The target is a response regulator receiver protein from Nitratidesulfovibrio.

Target sequence: MRALIVEDDALSARVLHLTLNTHFDTVCTDDAERSFSAYMQALDGDAPFDVVLLDLMLPGESGLTVLERIRTVETERGLTRVPVLVTTAVTDINIALRAFEQGHIAAYLVKPLDFDRLLAELRTLGLIQAA

Starting antibody Fv, numbered sequentially along each chain: VH: EVQLQESGPSLVKPSQTLSLTCSVTGDSVSSAKWSWIRKFPGNKLEYMGYILPEGNTNYHPSLKSRISITRDTSKNQYYLQLNSVTTEDTATYYCARTLSGYWGQGTSVTVSS VL: DIVLTQSPATLSVTPGDSVSLSCRASQSILNKLHWYQQKSHESPRLLIKYASTLLSGIPSRFSGSGSGTDFTLSINSVETEDFGMYFCQQTFGRVYTFGGGTKLEIK

The predicted pose of the binder on its target:
Amino acid sequence: MRALIVEDDALSARVLHLTLNTHFDTVCTDDAERSFSAYMQALDGDAPFDVVLLDLMLPGESGLTVLERIRTVETERGLTRVPVLVTTAVTDINIALRAFEQGHIAAYLVKPLDFDRLLAELRTLGLIQAA
Amino acid sequence: EVQLQESGPSLVKPSQTLSLTCSVTGDSVSSAKWSWIRKFPGNKLEYMGYILPEGNTNYHPSLKSRISITRDTSKNQYYLQLNSVTTEDTATYYCARTLSGYWGQGTSVTVSS
Amino acid sequence: DIVLTQSPATLSVTPGDSVSLSCRASQSILNKLHWYQQKSHESPRLLIKYASTLLSGIPSRFSGSGSGTDFTLSINSVETEDFGMYFCQQTFGRVYTFGGGTKLEIK
Repeated sequence: MRALIVEDDALSARVLHLTLNTHFDTVCTDDAERSFSAYMQALDGDAPFDVVLLDLMLPGESGLTVLERIRTVETERGLTRVPVLVTTAVTDINIALRAFEQGHIAAYLVKPLDFDRLLAELRTLGLIQAA
Repeated sequence: EVQLQESGPSLVKPSQTLSLTCSVTGDSVSSAKWSWIRKFPGNKLEYMGYILPEGNTNYHPSLKSRISITRDTSKNQYYLQLNSVTTEDTATYYCARTLSGYWGQGTSVTVSS
Repeated sequence: DIVLTQSPATLSVTPGDSVSLSCRASQSILNKLHWYQQKSHESPRLLIKYASTLLSGIPSRFSGSGSGTDFTLSINSVETEDFGMYFCQQTFGRVYTFGGGTKLEIK
């Protein structure tokens, strides 16, 4: 399975990569345009991502824009929603509620990340096997 | 239209290296996931491994010490290298774009002295 | 490794019969199970991806069902061109595996 890590902080991206690389083939992207391009390239190559870790704080654009574009493509093409886990420093409850209600995210993980909780969410989704 | 064609030797001696080429037209070897699969006598299939658009590879654990999958974007080809072959490596070898309808015709390889 | 167990190993039928082929995974693989047909002297042909999604150009008499560990390929009213080998294959892990196959043969 493949994971897309959307994170503009190089250290955070590397830690997420090391945490997930035992279970997934990971791709890291650091802005909204590269993230959506990576999603589309994988989809069009018949090798779609099976999970997206999404930081809402990206250069230039909100990560919610990436999420909305992905969900739009899924609706237009009749695809099952890719699980999205938000990984962000943003604690605004209205943003979190929008991500769940409109973005259909699977989890909202506030930084600093609890990696045991991240792995537990992935297990709950069935994307990794229980230890 | 995506098309794949395997090429390489049909006969390899034990302990030698098997080298196969997949030539791809209609798509880029750097834009999709590309696979090698083999079919043994007795109709058993083995998924040998694949190369990702990022260049990373994953291999079947029974092959991990002997297998290499590489690509050349300028020739639009990707390759299988299987070291130290035995008669148990006798099979039909296929290249394919992963999880799609695009497969090569297959190439029969016999490992015999 | 994720082991896929196909049953039966051989299924003998008359054209017009309806059949079901079973694939069982050694662990949950969600819907990451795919079905292939291989006729003699041909490359494998992908029929169904993600348990139930029929590929373009595949006859509607083929259907797939299941999730988790138990998966079924169904052929409604078998035609003479349907005889051959059927394999399931999973993409849940980083290591992909095939089932042992089911041979569909004329009775």

All structures and binding changes described here were computed by a model, and none was measured.

## Light position 92

The first mutant carried F to L at light position 92, in CDR-L3, and was predicted to fall far short of the baseline, here the starting antibody, in binding the target. Light F92 had packed against target M1, G126 and L127 and formed a backbone hydrogen bond with M1. Leucine kept only the packing against M1, and heavy Y50 lost its hydrogen bond to target D25. The smaller, branched side chain probably could not bridge the two ends of the target chain as the ring had. Phenylalanine stayed.

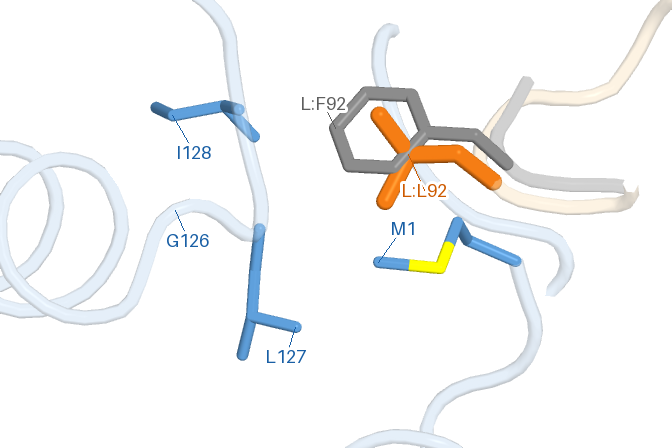
F to L at light position 92 beside target M1, G126, L127 and I128, with the old side chain gray, the new one orange and target residues blue. Only one of the repeated predictions is pictured each time, with dashes for its possible hydrogen bonds; some don't hold up in repeat predictions, and the text doesn't count them.

## Light position 94

The model estimated that R to S at light position 94 diminished binding. This CDR-L3 arginine had formed a salt bridge with target D25, hydrogen-bonded to the backbone of N21, and lain along H23, F24 and D25. Serine only grazed target M1, and neighboring light G93 lost its backbone hydrogen bond to that residue. The site apparently rewarded both the reach and the charge of arginine, so the baseline was kept.

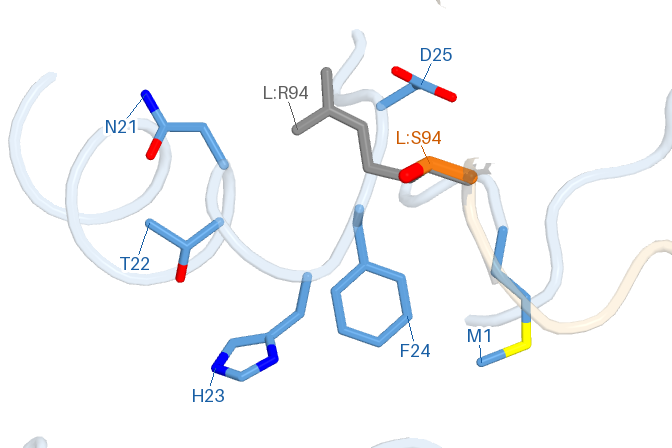
R to S at light position 94, with target M1 and N21 through D25.

## Heavy position 54

Compared with the baseline, E to Q at heavy position 54, in CDR-H2, was predicted to reduce affinity. Glutamate had formed a salt bridge with target R2 and packed against V27. Glutamine, similar in shape but neutral, preserved the packing and replaced the salt bridge with a hydrogen bond. The loss was therefore most plausibly a matter of charge, and glutamate was retained.

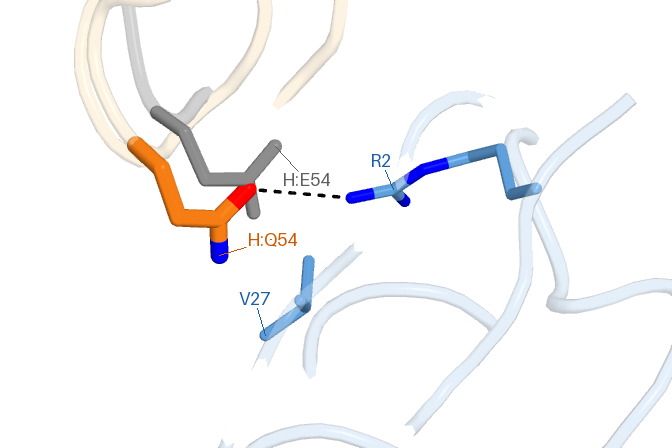
E to Q at heavy position 54, with target R2 and V27.

## Light position 92 again

The mutant with F to Y at light position 92 was predicted to be a stronger binder than the baseline. Tyrosine still packed against target M1 and added hydrogen bonds to Q129 and the backbone of G126. These seem to have outweighed the lost packing against G126 and L127 and the lost hydrogen bonds to M1 and, from heavy Y50, to D25. A ring tipped with a hydroxyl can cover a nonpolar surface while bonding to exposed backbone in a loop. This mutant became the baseline.

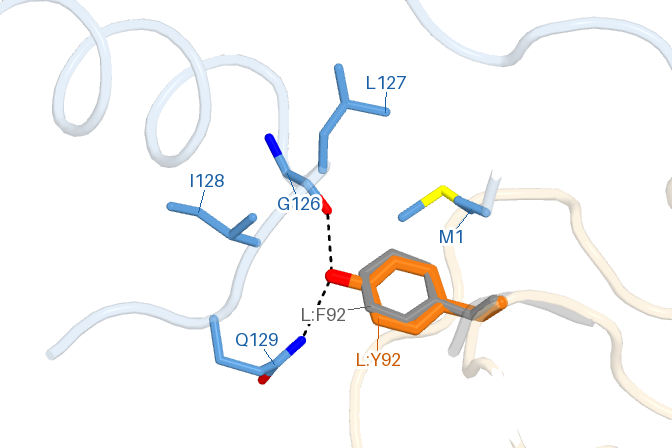
F to Y at light position 92, with target M1 and G126 through Q129.

## Heavy position 97

Substituting R to Y at heavy position 97, in CDR-H3, had a roughly neutral influence on predicted binding. Arginine had formed a salt bridge with target D46, whereas tyrosine packed against G45 and D46 and hydrogen-bonded to the backbone of D44. Heavy K33 gained hydrogen bonds to the same target loop, while light K49 lost its own salt bridge with D46. Packing and hydrogen bonding apparently made up for the ion pairs. With no net gain, the substitution was not kept.

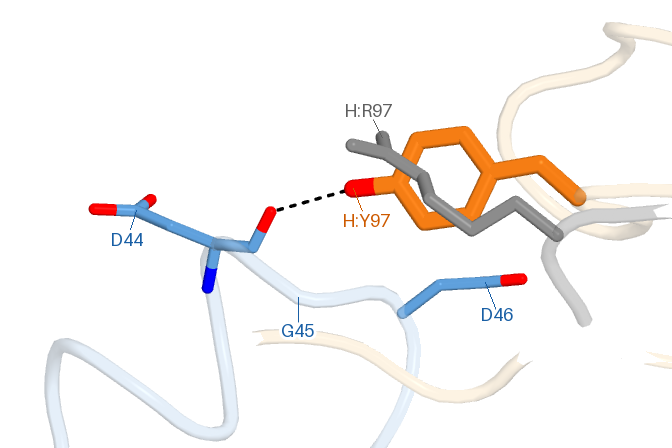
R to Y at heavy position 97, with target D44, G45 and D46.

## Heavy position 33

K to L at heavy position 33 was set against the baseline, and the predicted advantage went to the mutant. This CDR-H1 lysine had packed against target A47 without forming a salt bridge. Leucine packed against both A47 and R2, and light Y92 picked up packing against target G126. A nonpolar side chain probably suited the alanine better and removed an unpaired positive charge near the target's arginine. The new baseline thus carried heavy L33 and light Y92.

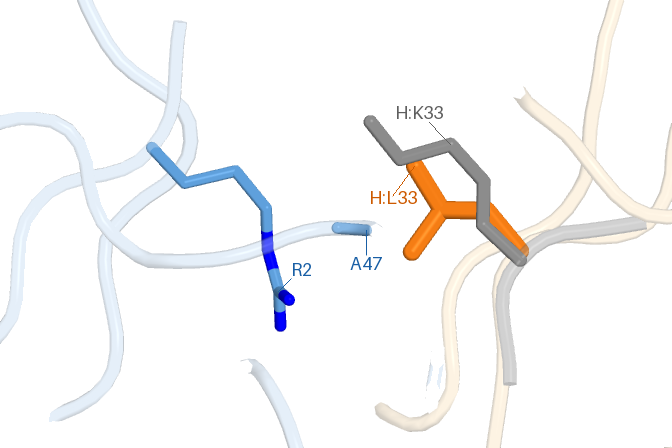
K to L at heavy position 33, with target R2 and A47.

## Light position 91

With T to D at light position 91, in CDR-L3, the antibody greatly underperformed the baseline in modelled binding. Neither threonine nor aspartate did more than brush target M1, so direct contacts did not explain the result. Elsewhere, light Y92 lost its packing against target G126, and heavy N56 lost a hydrogen bond it made to target D25 in the baseline. The added charge may have disturbed the loop that presented Y92. Threonine stayed.

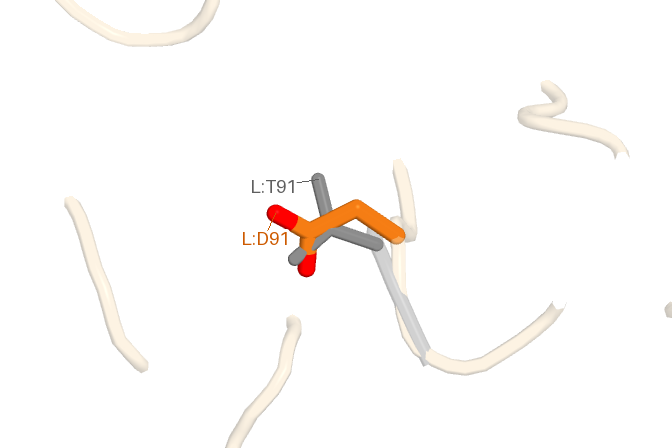
T to D at light position 91, with no target residue near enough to be drawn.

## Heavy position 53

By the model's estimate, P to S at heavy position 53 weakened binding. Both residues made only marginal contact with target R2 and Q41. Heavy Y50 gained a hydrogen bond to target D25 as heavy N56 lost one, and light R94 stopped packing against D25. These shifts offered no clear explanation, although proline restricts the backbone and may have helped hold CDR-H2 in shape. The baseline was unchanged.

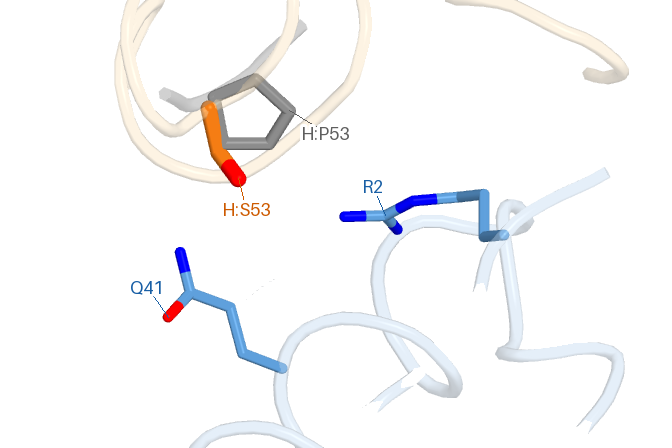
P to S at heavy position 53, with target R2 and Q41.

## Heavy position 99

Relative to the baseline, L to M at heavy position 99, in CDR-H3, was predicted to leave affinity about the same. Leucine had scarcely reached target D46, while the longer methionine packed against it, and nothing else changed. Nonpolar contact with a charged aspartate probably offered little, and leucine was retained.

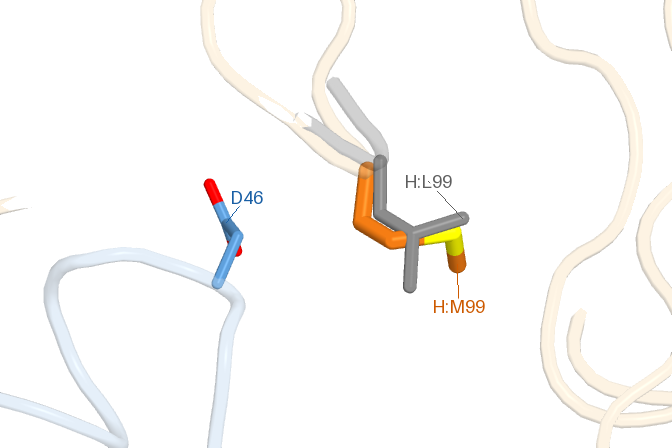
L to M at heavy position 99, with target D46.

## Heavy position 100

Versus the baseline, the mutant with S to P at heavy position 100 was expected to be a much weaker binder. Serine had lain at the edge of contact with target D46, and proline packed against it. However, the salt bridge from light K49 to D46 disappeared, along with heavy L33's packing against target R2 and heavy N56's hydrogen bond to D25. Proline lacks a backbone NH and constrains a loop, so it may have distorted CDR-H3. Serine stayed.

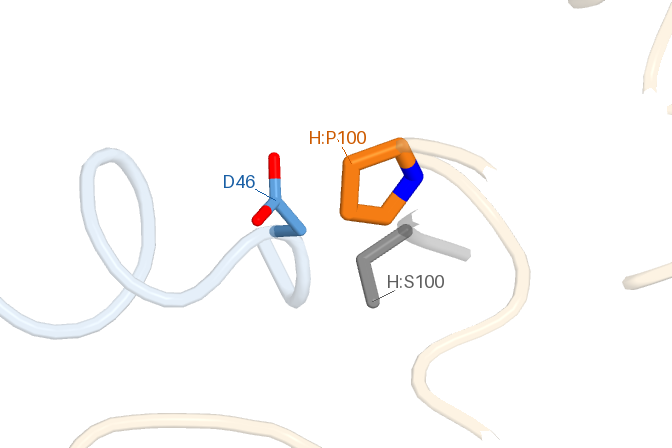
S to P at heavy position 100, with target D46.

## Heavy position 98 and light position 92

Together, T to E at heavy position 98 and Y to F at light position 92 strongly disfavored predicted binding. In this baseline, light Y92 had hydrogen-bonded to the backbone of target G126, L127 and I128. Phenylalanine lost those bonds and the packing against G126, but kept its contacts with M1 and L127. In CDR-H3, heavy T98 had only skimmed target G45 and D46, and glutamate likewise skimmed D46, bringing like charges near each other.

The result agreed with the earlier preference for tyrosine, but the loss could not be divided between the substitutions. Neither was kept.

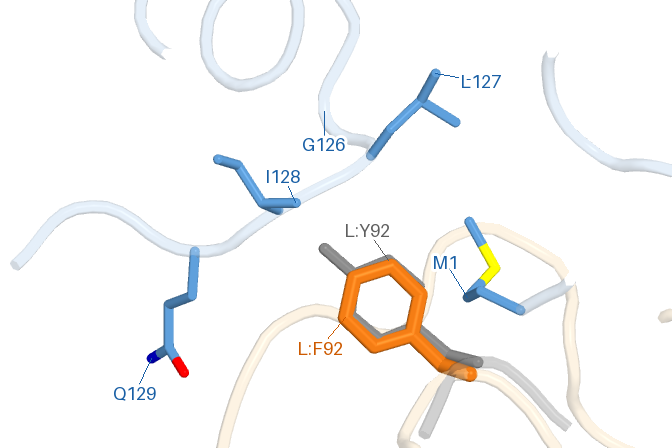
Y to F at light position 92, with target M1 and G126 through Q129.

## Light position 30

When L to Y at light position 30 was compared with the baseline, the prediction favored the baseline by a wide margin. This CDR-L1 leucine had packed against target G126, whereas tyrosine made only glancing contact with L125 and G126. Light Q27 also lost its packing against target Q129, and light R94 against target F24. The larger ring probably fitted poorly here and shifted its neighbors, so leucine remained.

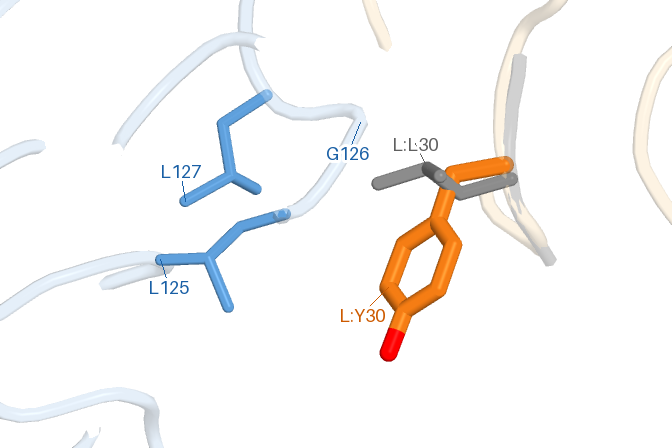
L to Y at light position 30, with target L125, G126 and L127.

## Heavy position 54 again

The mutant carrying E to A at heavy position 54 was modelled as binding far less well than the baseline. The salt bridge with target R2 and the packing against V27 were both gone. The antibody adopted a different pose, in which the backbone of heavy A54 hydrogen-bonded to target R117. Taken with the glutamine mutant, this suggested that glutamate helped anchor the pose through both its charge and its length. It was again retained.

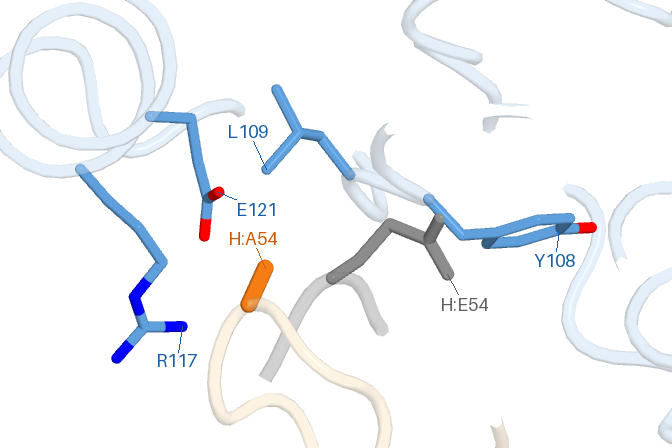
E to A at heavy position 54, with the old binder laid onto the new pose beside target Y108, L109, R117 and E121.

## Heavy positions 52 and 98

The model estimated that L to A at heavy position 52, combined with T to G at heavy position 98, boosted binding. In CDR-H2, heavy L52 had packed against target D25, while alanine only grazed R2 and D25. At heavy position 98, glycine remained at the fringe of target D46.

The gains lay elsewhere: heavy A32 packed against target G45, heavy L33 formed a backbone hydrogen bond with G45, and heavy Y50 hydrogen-bonded to D25. In exchange, heavy R97 lost its salt bridge with D46, heavy N58 its hydrogen bond to D25, and heavy L33 its packing against R2. Smaller residues may have let the loops settle more favorably, although neither substitution was tested alone. Both were kept.

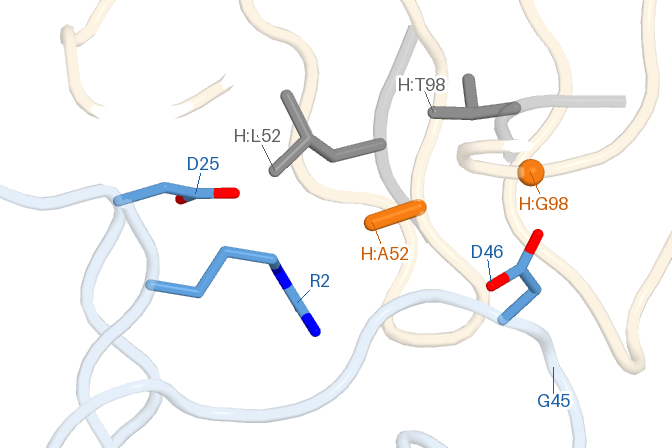
L to A at heavy position 52 and T to G at heavy position 98, with target R2, D25, G45 and D46.

## The final design

This last mutant was the best overall, combining light Y92 with heavy L33, A52 and G98. It was predicted to bind far better than the starting antibody, with a confidently modelled interface.

Final sequence: VH: EVQLQESGPSLVKPSQTLSLTCSVTGDSVSSALWSWIRKFPGNKLEYMGYIAPEGNTNYHPSLKSRISITRDTSKNQYYLQLNSVTTEDTATYYCARGLSGYWGQGTSVTVSS VL: DIVLTQSPATLSVTPGDSVSLSCRASQSILNKLHWYQQKSHESPRLLIKYASTLLSGIPSRFSGSGSGTDFTLSINSVETEDFGMYFCQQTYGRVYTFGGGTKLEIK

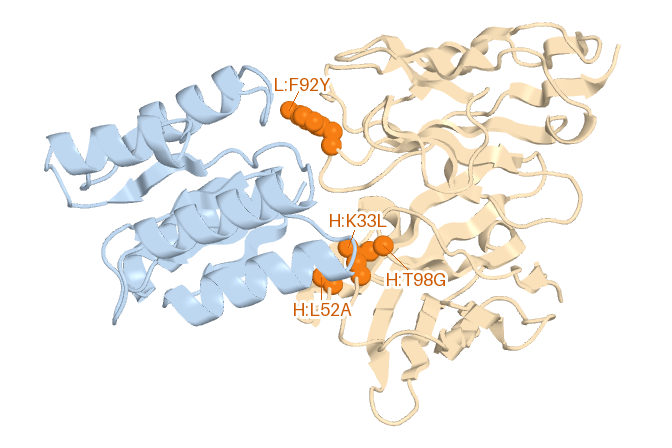
The final complex, with the target pale blue, the binder pale orange and side chains that differ from the start as orange spheres.

## What the target wants from a binder

On the light chain, the predictions favored tyrosine at position 92, whose ring spanned target M1, G126 and L127 and whose hydroxyl could bond to the C-terminal loop. They also favored a long arginine at position 94, along target N21 through F24, and leucine at position 30, against G126. Light K32 paired with target D50, although it was never varied.

On the heavy chain, they favored a negatively charged glutamate at position 54 opposite target R2, a nonpolar leucine at position 33 against A47, proline at position 53, and the small A52 and G98 as a pair. Heavy Y50 and N56, also never varied, hydrogen-bonded to target D25. The target's D44 to D46 loop was held largely through backbone interactions, and tyrosine at heavy position 97 or methionine at 99 was tolerated there.

The predictions argued against shrinking light 92 or 94, removing the charge at heavy 54, and placing tyrosine at light 30, aspartate at light 91 or proline at heavy 100. Glutamate at heavy 98 was suspect, but was tested only alongside another substitution.